The starting design was an antibody Fv set against vesicle-fusing ATPase, its heavy chain mainly on the target's strands and loops and its light chain beside a short helix.

Target sequence: MTDRFMQAARCPTDELSLTNCAVINDKEPQFEQHVTVRNVAHMYVFTLKKHPSVNAGTIAFSLPQRKWAGLSIGQEVKGRLHVY

Starting design: VH: EVQLQESGPSLVKPSQTLSLTCSVTGDSMTFYSESWIRKFPGNKLEYMGYIGKSGKPTYHPSLKSRISITRDTSKNQHYLQLSSVTTEDTATYYCANLGNQYWGEGTLVTVSA VL: DIVLTQSPATLSVTPGDSVSLSCRASQSVEESLHWYQQKSHESPRLLIKYKDEKLSGIPSRFSGSGSGTDFTLSINSVETEDFGMYFCQQDDDGFRTFGGGTKLEIK

Predicted complex (target, then binder):
Amino acid sequence: MTDRFMQAARCPTDELSLTNCAVINDKEPQFEQHVTVRNVAHMYVFTLKKHPSVNAGTIAFSLPQRKWAGLSIGQEVKGRLHVY
Amino acid sequence: EVQLQESGPSLVKPSQTLSLTCSVTGDSMTFYSESWIRKFPGNKLEYMGYIGKSGKPTYHPSLKSRISITRDTSKNQHYLQLSSVTTEDTATYYCANLGNQYWGEGTLVTVSA
Amino acid sequence: DIVLTQSPATLSVTPGDSVSLSCRASQSVEESLHWYQQKSHESPRLLIKYKDEKLSGIPSRFSGSGSGTDFTLSINSVETEDFGMYFCQQDDDGFRTFGGGTKLEIK
């Protein structure tokens, strides 16, 4: 398993925002169901979903998710991805 | 508690490189993205750039030809270099975490002949 | 480039007055608008994140409102410790930008 840094982005559509998932590009390597975000002294866990509308190298969060975890657009999020 | 402190020269001559250090205590900098912000005379704030958890920097487009942000995780420090300075770069320079909850005290850098 | 326009530039008040400070964005930032206070000789202090979420320790007299392009910081019954600069900042799109600030000063 390898840590991967992805930039936080806004969800491209309202439909993806309603999934309550953090969304990555459908071509990203991923076998973990979740991503953990550390902000200050707190840890936040999100379920991952793939979708082609999210740019490679980014991980999209809905506005409520960004508020909950204290994420800024462009902030790096550390994810654990399965290395093929 | 995370604490940040800027250090470096307070006076820089035009055309030289401004170099500042931000020292982080209370936690490892690998858990945070770190940024540089400056306040000009007249109370204008400019977000200069930041260095991500990966060590990759992102710069303000207007500064990208002159700015370098780097770090040394073993010293828990990150660094600002701004080349070819002019008197218009006179400002108070702050380091802060990306969420801007923790700020250094700021250091005034004057660019003058 | 999102431009944040703060008004008024200066607001002169007597302690006990209630005030509203405006921040207008050149395009929608949704709720990603944050407010800072900076007193003389101090570093900026984050007061409110995401338009209306006060940080711990921020007095109840401070509140934020708005969304999209129009945002307001309200201070009910200004105290002498509140005088200083107030900045808004966005991080919704493009590169992060600050507003020009509002100076809150004693009349």

Binder residues carry the prefix H: (heavy) or L: (light), target residues have none, and numbering is sequential along each chain. The heavy loops lay against F5, R38, V40 and G74 to E76, while acidic light-chain residues faced R10, R66 and K67. All structures and outcomes were predicted rather than measured, and real binding may differ.

The first design combined L:E30->Q and L:Y50->Q. The glutamate had formed salt bridges with R10 and R66, while the tyrosine had rested on L63 and K67 and hydrogen-bonded to the L71 backbone. It was inferior to the start by the score. The model could not place the binder reliably, perhaps because a charge and an aromatic ring were lost together.

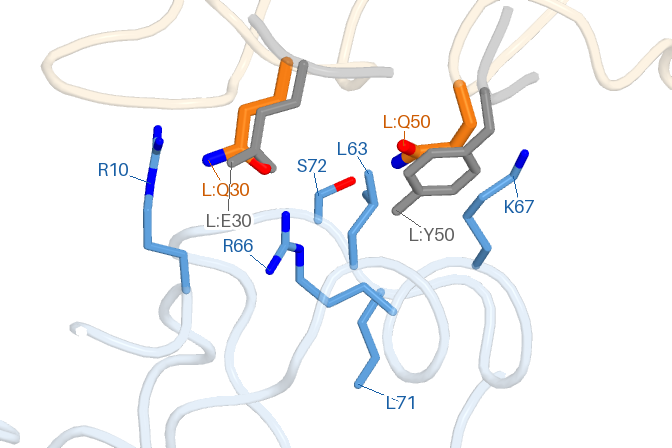
L:E30->Q and L:Y50->Q near R10, L63, R66, K67 and L71, with old side chains gray, new ones orange and target residues blue. Dashes in these pictures mark polar contacts in a single prediction; the text counts only contacts that most of the models share.

Next came H:T30->E and H:K53->M. The threonine had no lasting contact; the lysine lay on F5 and made hydrogen bonds involving the R38 backbone and E76. By the score, this pair was far superior, and both changes were carried forward. H:E30 stayed clear of the target, while H:M53 nestled against F5, E76 and V77. A nonpolar side chain plausibly suited this patch, although neither change was tested alone.

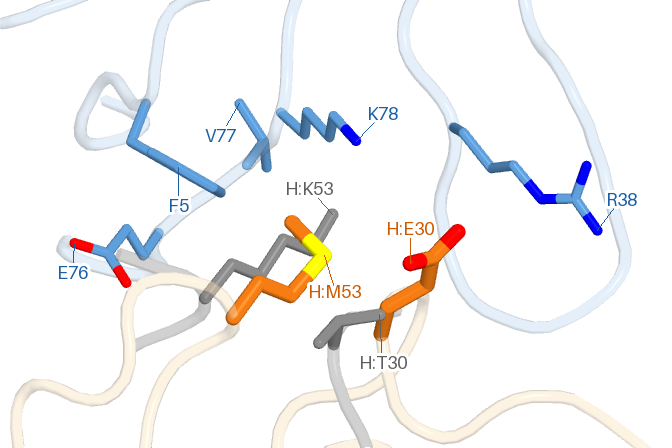
H:T30->E and H:K53->M with F5, R38, E76 and V77.

H:G52->Q and L:R96->Q replaced a glycine that grazed E76 and an arginine hydrogen-bonded to S72. The result was level with the best design so far and was not kept. H:Q52 bonded to the G74 and E76 backbones, whereas L:Q96 lost touch with the target, so a gain may have offset a loss.

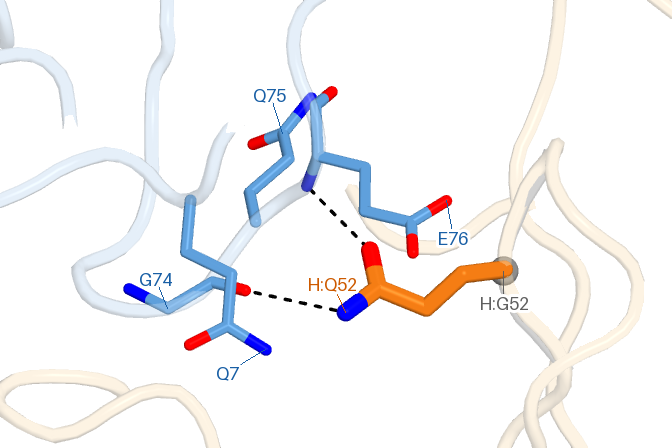
H:G52->Q with G74, Q75 and E76.

H:G52->L put leucine at the same glycine beside E76. The score rated this design inferior. Leucine pressed against E76, probably adding bulk without the hydrogen bonds that glutamine had supplied.

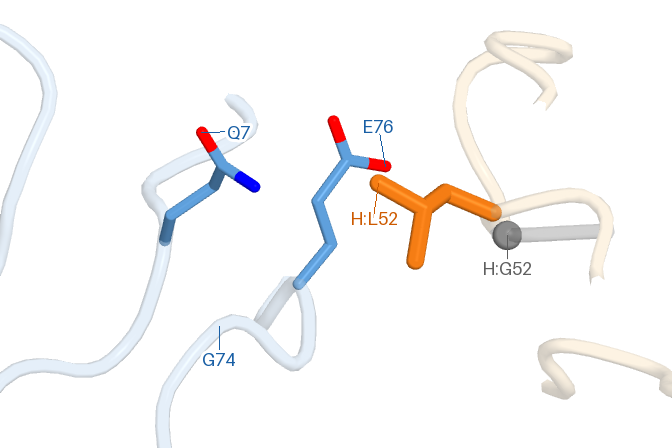
H:G52->L with Q7, G74 and E76.

H:Q101->D altered a residue in the third heavy loop that had no stable target contact. The design proved superior by the score and was adopted. The aspartate made no contact either, but H:Y32 gained one with N39 and H:L98 left Q75, suggesting an indirect effect on loop position.

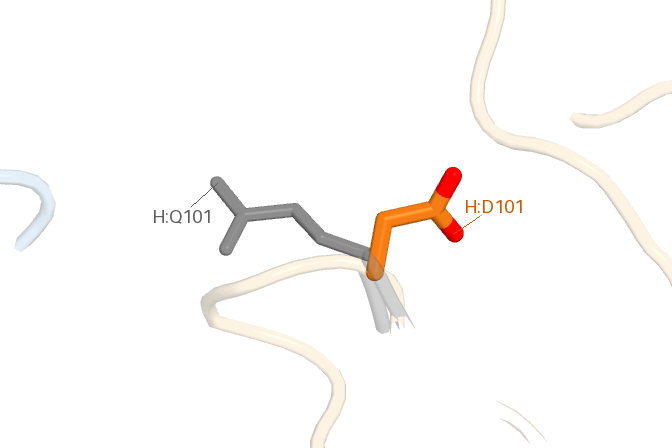
H:Q101->D, with no target residue near enough to draw.

H:F31->I was paired with H:Y32->K. The phenylalanine had brushed R38, and the tyrosine had hydrogen-bonded to R38 while covering N39 and V40. This design was inferior by the score. Neither replacement held on to the target. Losing both rings, or bringing a positive charge near R38, could have been responsible.

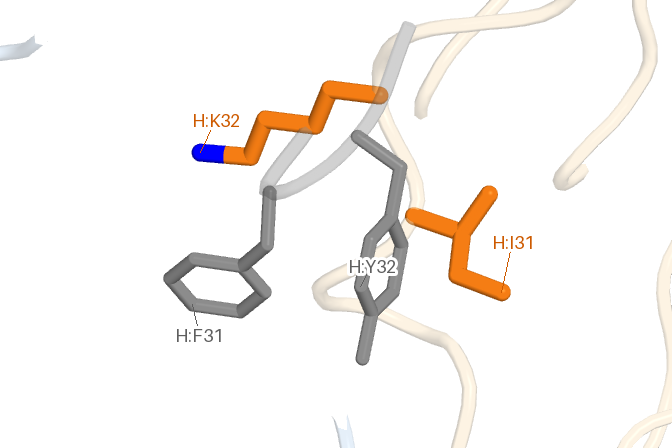
H:F31->I and H:Y32->K, with the old binder overlaid on the new pose and no target residue in range.

H:L98->Y enlarged a leucine that by then made no consistent contact. The score placed it far below the best design so far, a clearly inferior result. Tyrosine reached S72 and Q75, but its ring may have been too bulky to let the binder settle against this loop.

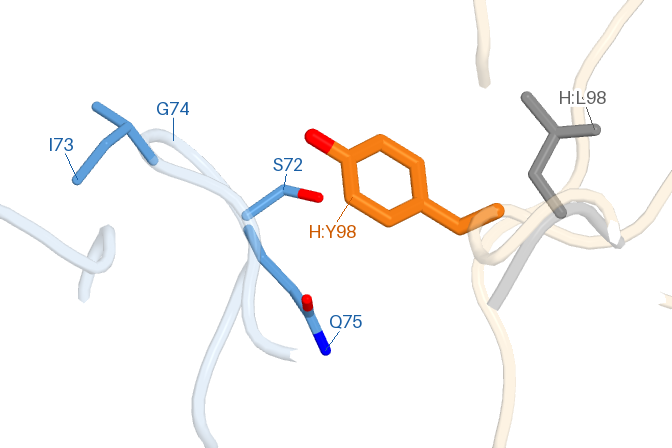
H:L98->Y beside S72 to Q75, with the old binder overlaid on the new pose.

L:R96->K exchanged the arginine bonded to S72 for another basic residue. By the score, the design was far inferior. Lysine only skimmed S72, and H:Y32 lost N39. Charge alone apparently did not suffice, yet the lost bond was an incomplete explanation, since the earlier glutamine design had also lacked it.

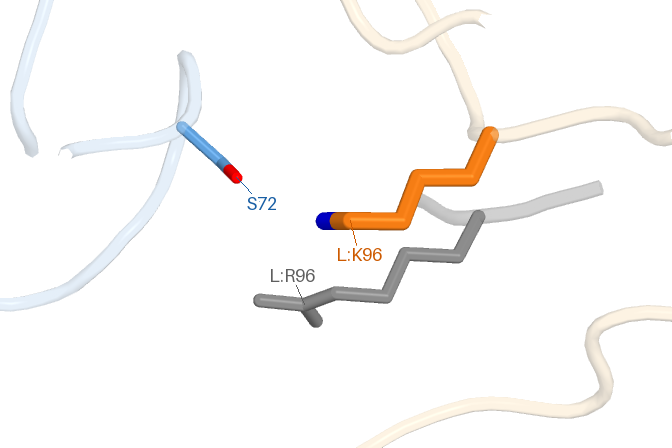
L:R96->K with S72.

H:Y32->F removed the hydroxyl from the tyrosine that engaged R38, N39 and V40. The score was essentially unchanged, and tyrosine was retained. Phenylalanine kept only a faint contact with V40, which suggested that the tyrosine's contacts were individually dispensable.

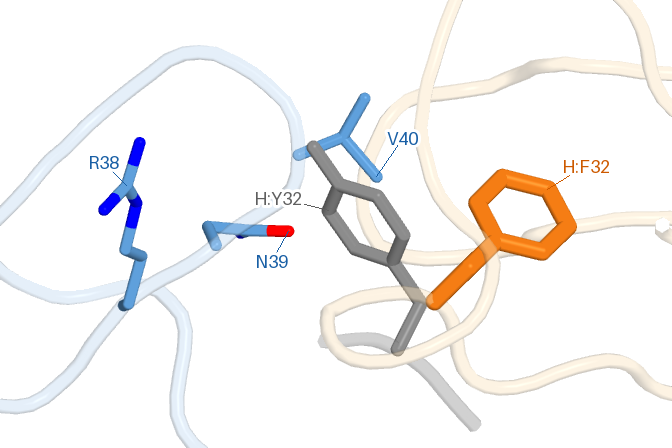
H:Y32->F with R38, N39 and V40.

L:D91->S shortened an aspartate that sat against S72 and hydrogen-bonded to it. The outcome was inferior by the score. Serine still touched S72 and made a backbone-to-backbone bond with I73, but the bond to S72 was gone. The carboxylate was probably the better partner for that hydroxyl.

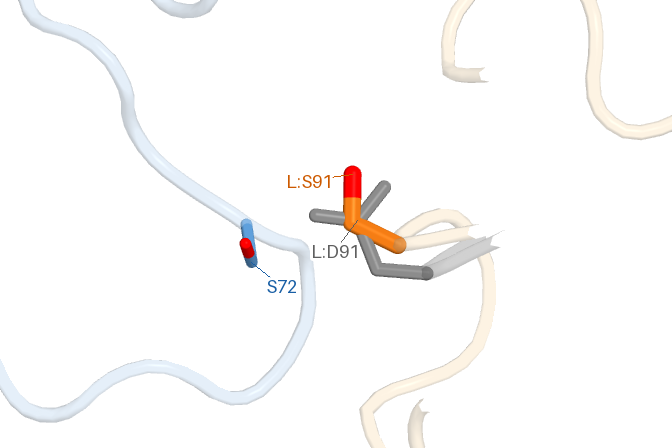
L:D91->S with S72.

L:D91->Y placed an aromatic ring at the same S72 contact. This design scored as far inferior. Tyrosine lay on L71 and S72, and new backbone bonds formed with V40 and I73, but L:D92 lost its backbone bond to R10 and H:Y32 left N39. The ring seemed to shift the interface while sacrificing the hydrogen bond to S72.

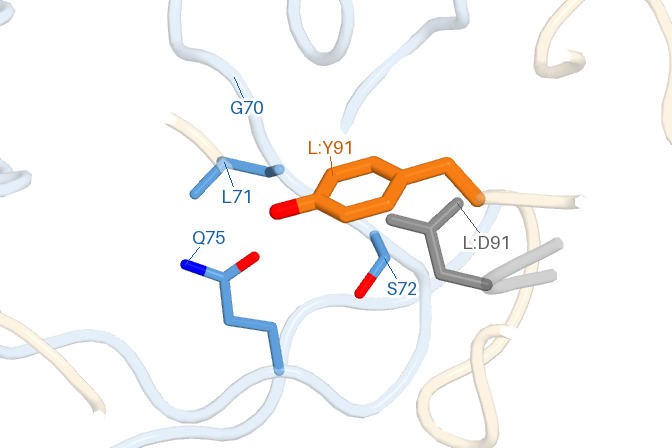
L:D91->Y with G70, L71, S72 and Q75.

L:E31->T and L:D91->L removed two acids, the first touching L63 and paired with K67, the second bonded to S72. The combination was far inferior by the score. No dependable pose emerged. The loss of both polar anchors was a likely cause, though their shares could not be separated.

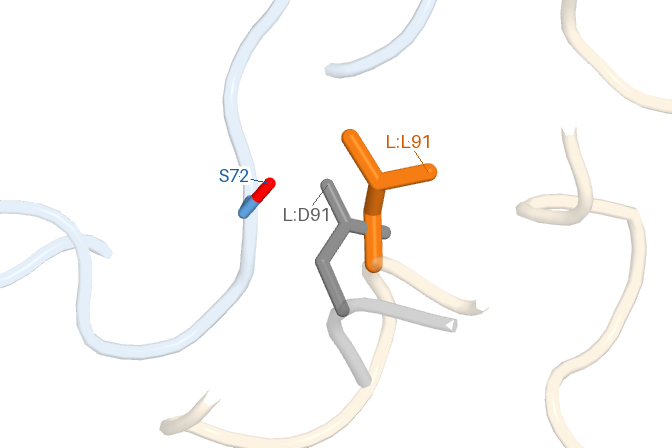
L:D91->L with S72.

H:S33->D changed a serine with no persistent target contact. Superior by the score, this became the best design so far. The aspartate sat near the like-charged E76, which would normally be unfavorable, while L:Y50 gained a hydrogen bond to the R66 backbone. The local contacts did not explain the improvement.

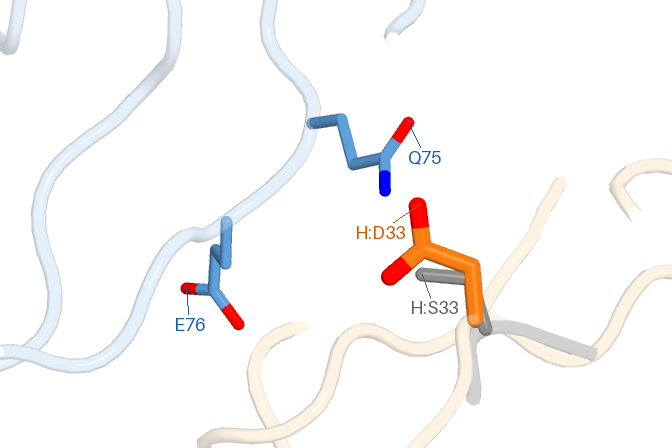
H:S33->D with Q75 and E76.

H:T58->E and H:L98->Y altered two residues that both stood clear of the target. The score marked the pair as far inferior. H:E58 bonded to Q7, and H:Y98 touched or bonded to S72 through Q75. However, H:V2 lost V40, H:D27 lost its salt bridge with R38, and H:Y32 lost N39, as though the heavy chain had been levered away from that edge.

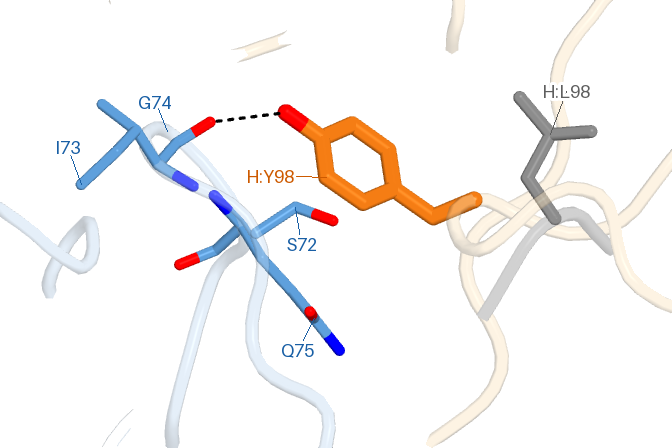
H:L98->Y beside S72 to Q75, with the old binder overlaid on the new pose.

L:E31->G removed the side chain that lay on L63 and formed a salt bridge with K67. That design was inferior by the score. Glycine scarcely reached L63. L:D52 took up a salt bridge with K67 and L:Y50 met L63, but these substitutes apparently fell short of the glutamate.

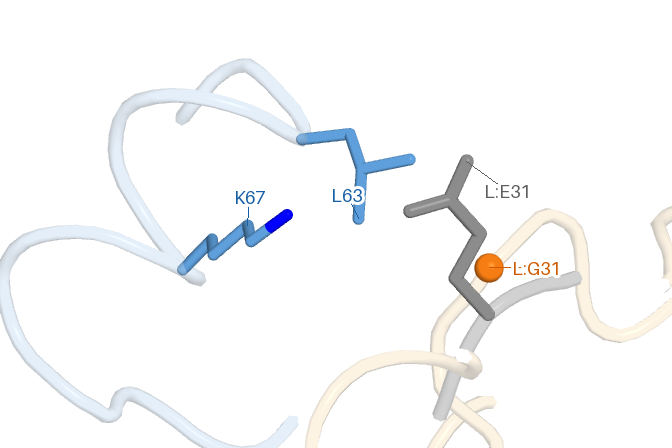
L:E31->G with L63 and K67.

H:L98->Y was then combined with L:E53->T. The leucine had been out of contact, and the glutamate had paired with K67. By the score, the result was far inferior. Tyrosine met S72 and Q75, threonine hardly touched K67, and L:D52 supplied a salt bridge instead. H:N100 lost its hold on N39 and V40. Since the tyrosine had been costly alone, the threonine's effect remained uncertain.

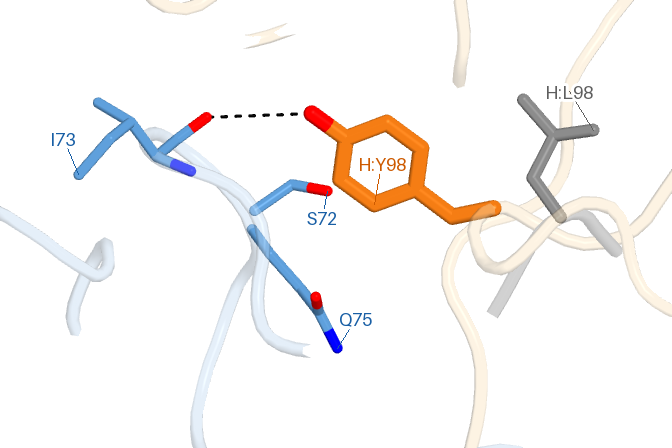
H:L98->Y with S72, I73 and Q75, the old binder overlaid on the new pose.

H:L98->Y was also made singly in the design carrying H:D33, where the leucine still lacked a firm contact. It was far inferior by the score. Tyrosine again lay on S72 and Q75, and despite a few gains elsewhere, the H:V2, H:D27 and H:Y32 contacts with V40, R38 and N39 disappeared. Every design with this tyrosine had lost some contact in that region or fared poorly regardless, consistent with a ring too large for the position.

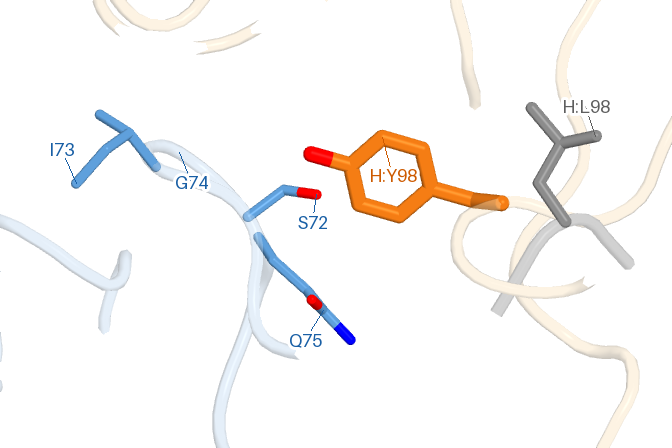
H:L98->Y with S72, I73, G74 and Q75.

The best design overall carried H:T30->E, H:S33->D, H:K53->M and H:Q101->D. It was far superior to the start by the score, and its interface was predicted with confidence.

Final design: VH: EVQLQESGPSLVKPSQTLSLTCSVTGDSMEFYDESWIRKFPGNKLEYMGYIGMSGKPTYHPSLKSRISITRDTSKNQHYLQLSSVTTEDTATYYCANLGNDYWGEGTLVTVSA VL: DIVLTQSPATLSVTPGDSVSLSCRASQSVEESLHWYQQKSHESPRLLIKYKDEKLSGIPSRFSGSGSGTDFTLSINSVETEDFGMYFCQQDDDGFRTFGGGTKLEIK

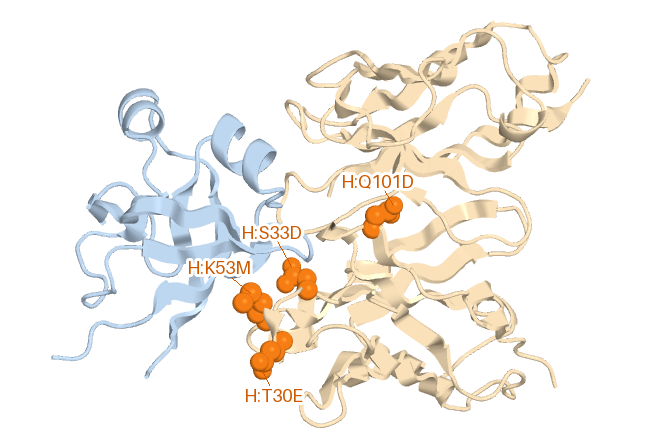
The final complex, with the target pale blue, the binder pale orange and changed side chains as orange spheres.

For this target, the predictions favored an acidic light-chain face toward R10, R66 and K67, supplied by L:E30, L:E31, L:E53 and L:D92, with L:Y50 lying along the helix. The clearest single-change evidence supported L:E31 at K67, and L:D91 and L:R96 near S72. On the heavy chain, they favored nonpolar H:M53, gained together with H:E30, against F5, beside H:S54 bonded to E76. The R38 to V40 edge was held by H:D27, H:N100 and nonpolar or aromatic residues, with either tyrosine or phenylalanine tolerated at H:32. Aspartates at H:33 and H:101 helped for reasons that remained unclear.

The predictions disfavored tyrosine at H:98 or L:91, leucine at H:52, lysine at L:96, and removal of the acids at L:31 and L:91. Added bulk against S72 to Q75 created new contacts, but often at the expense of those near R38 to V40, and it consistently gave inferior designs.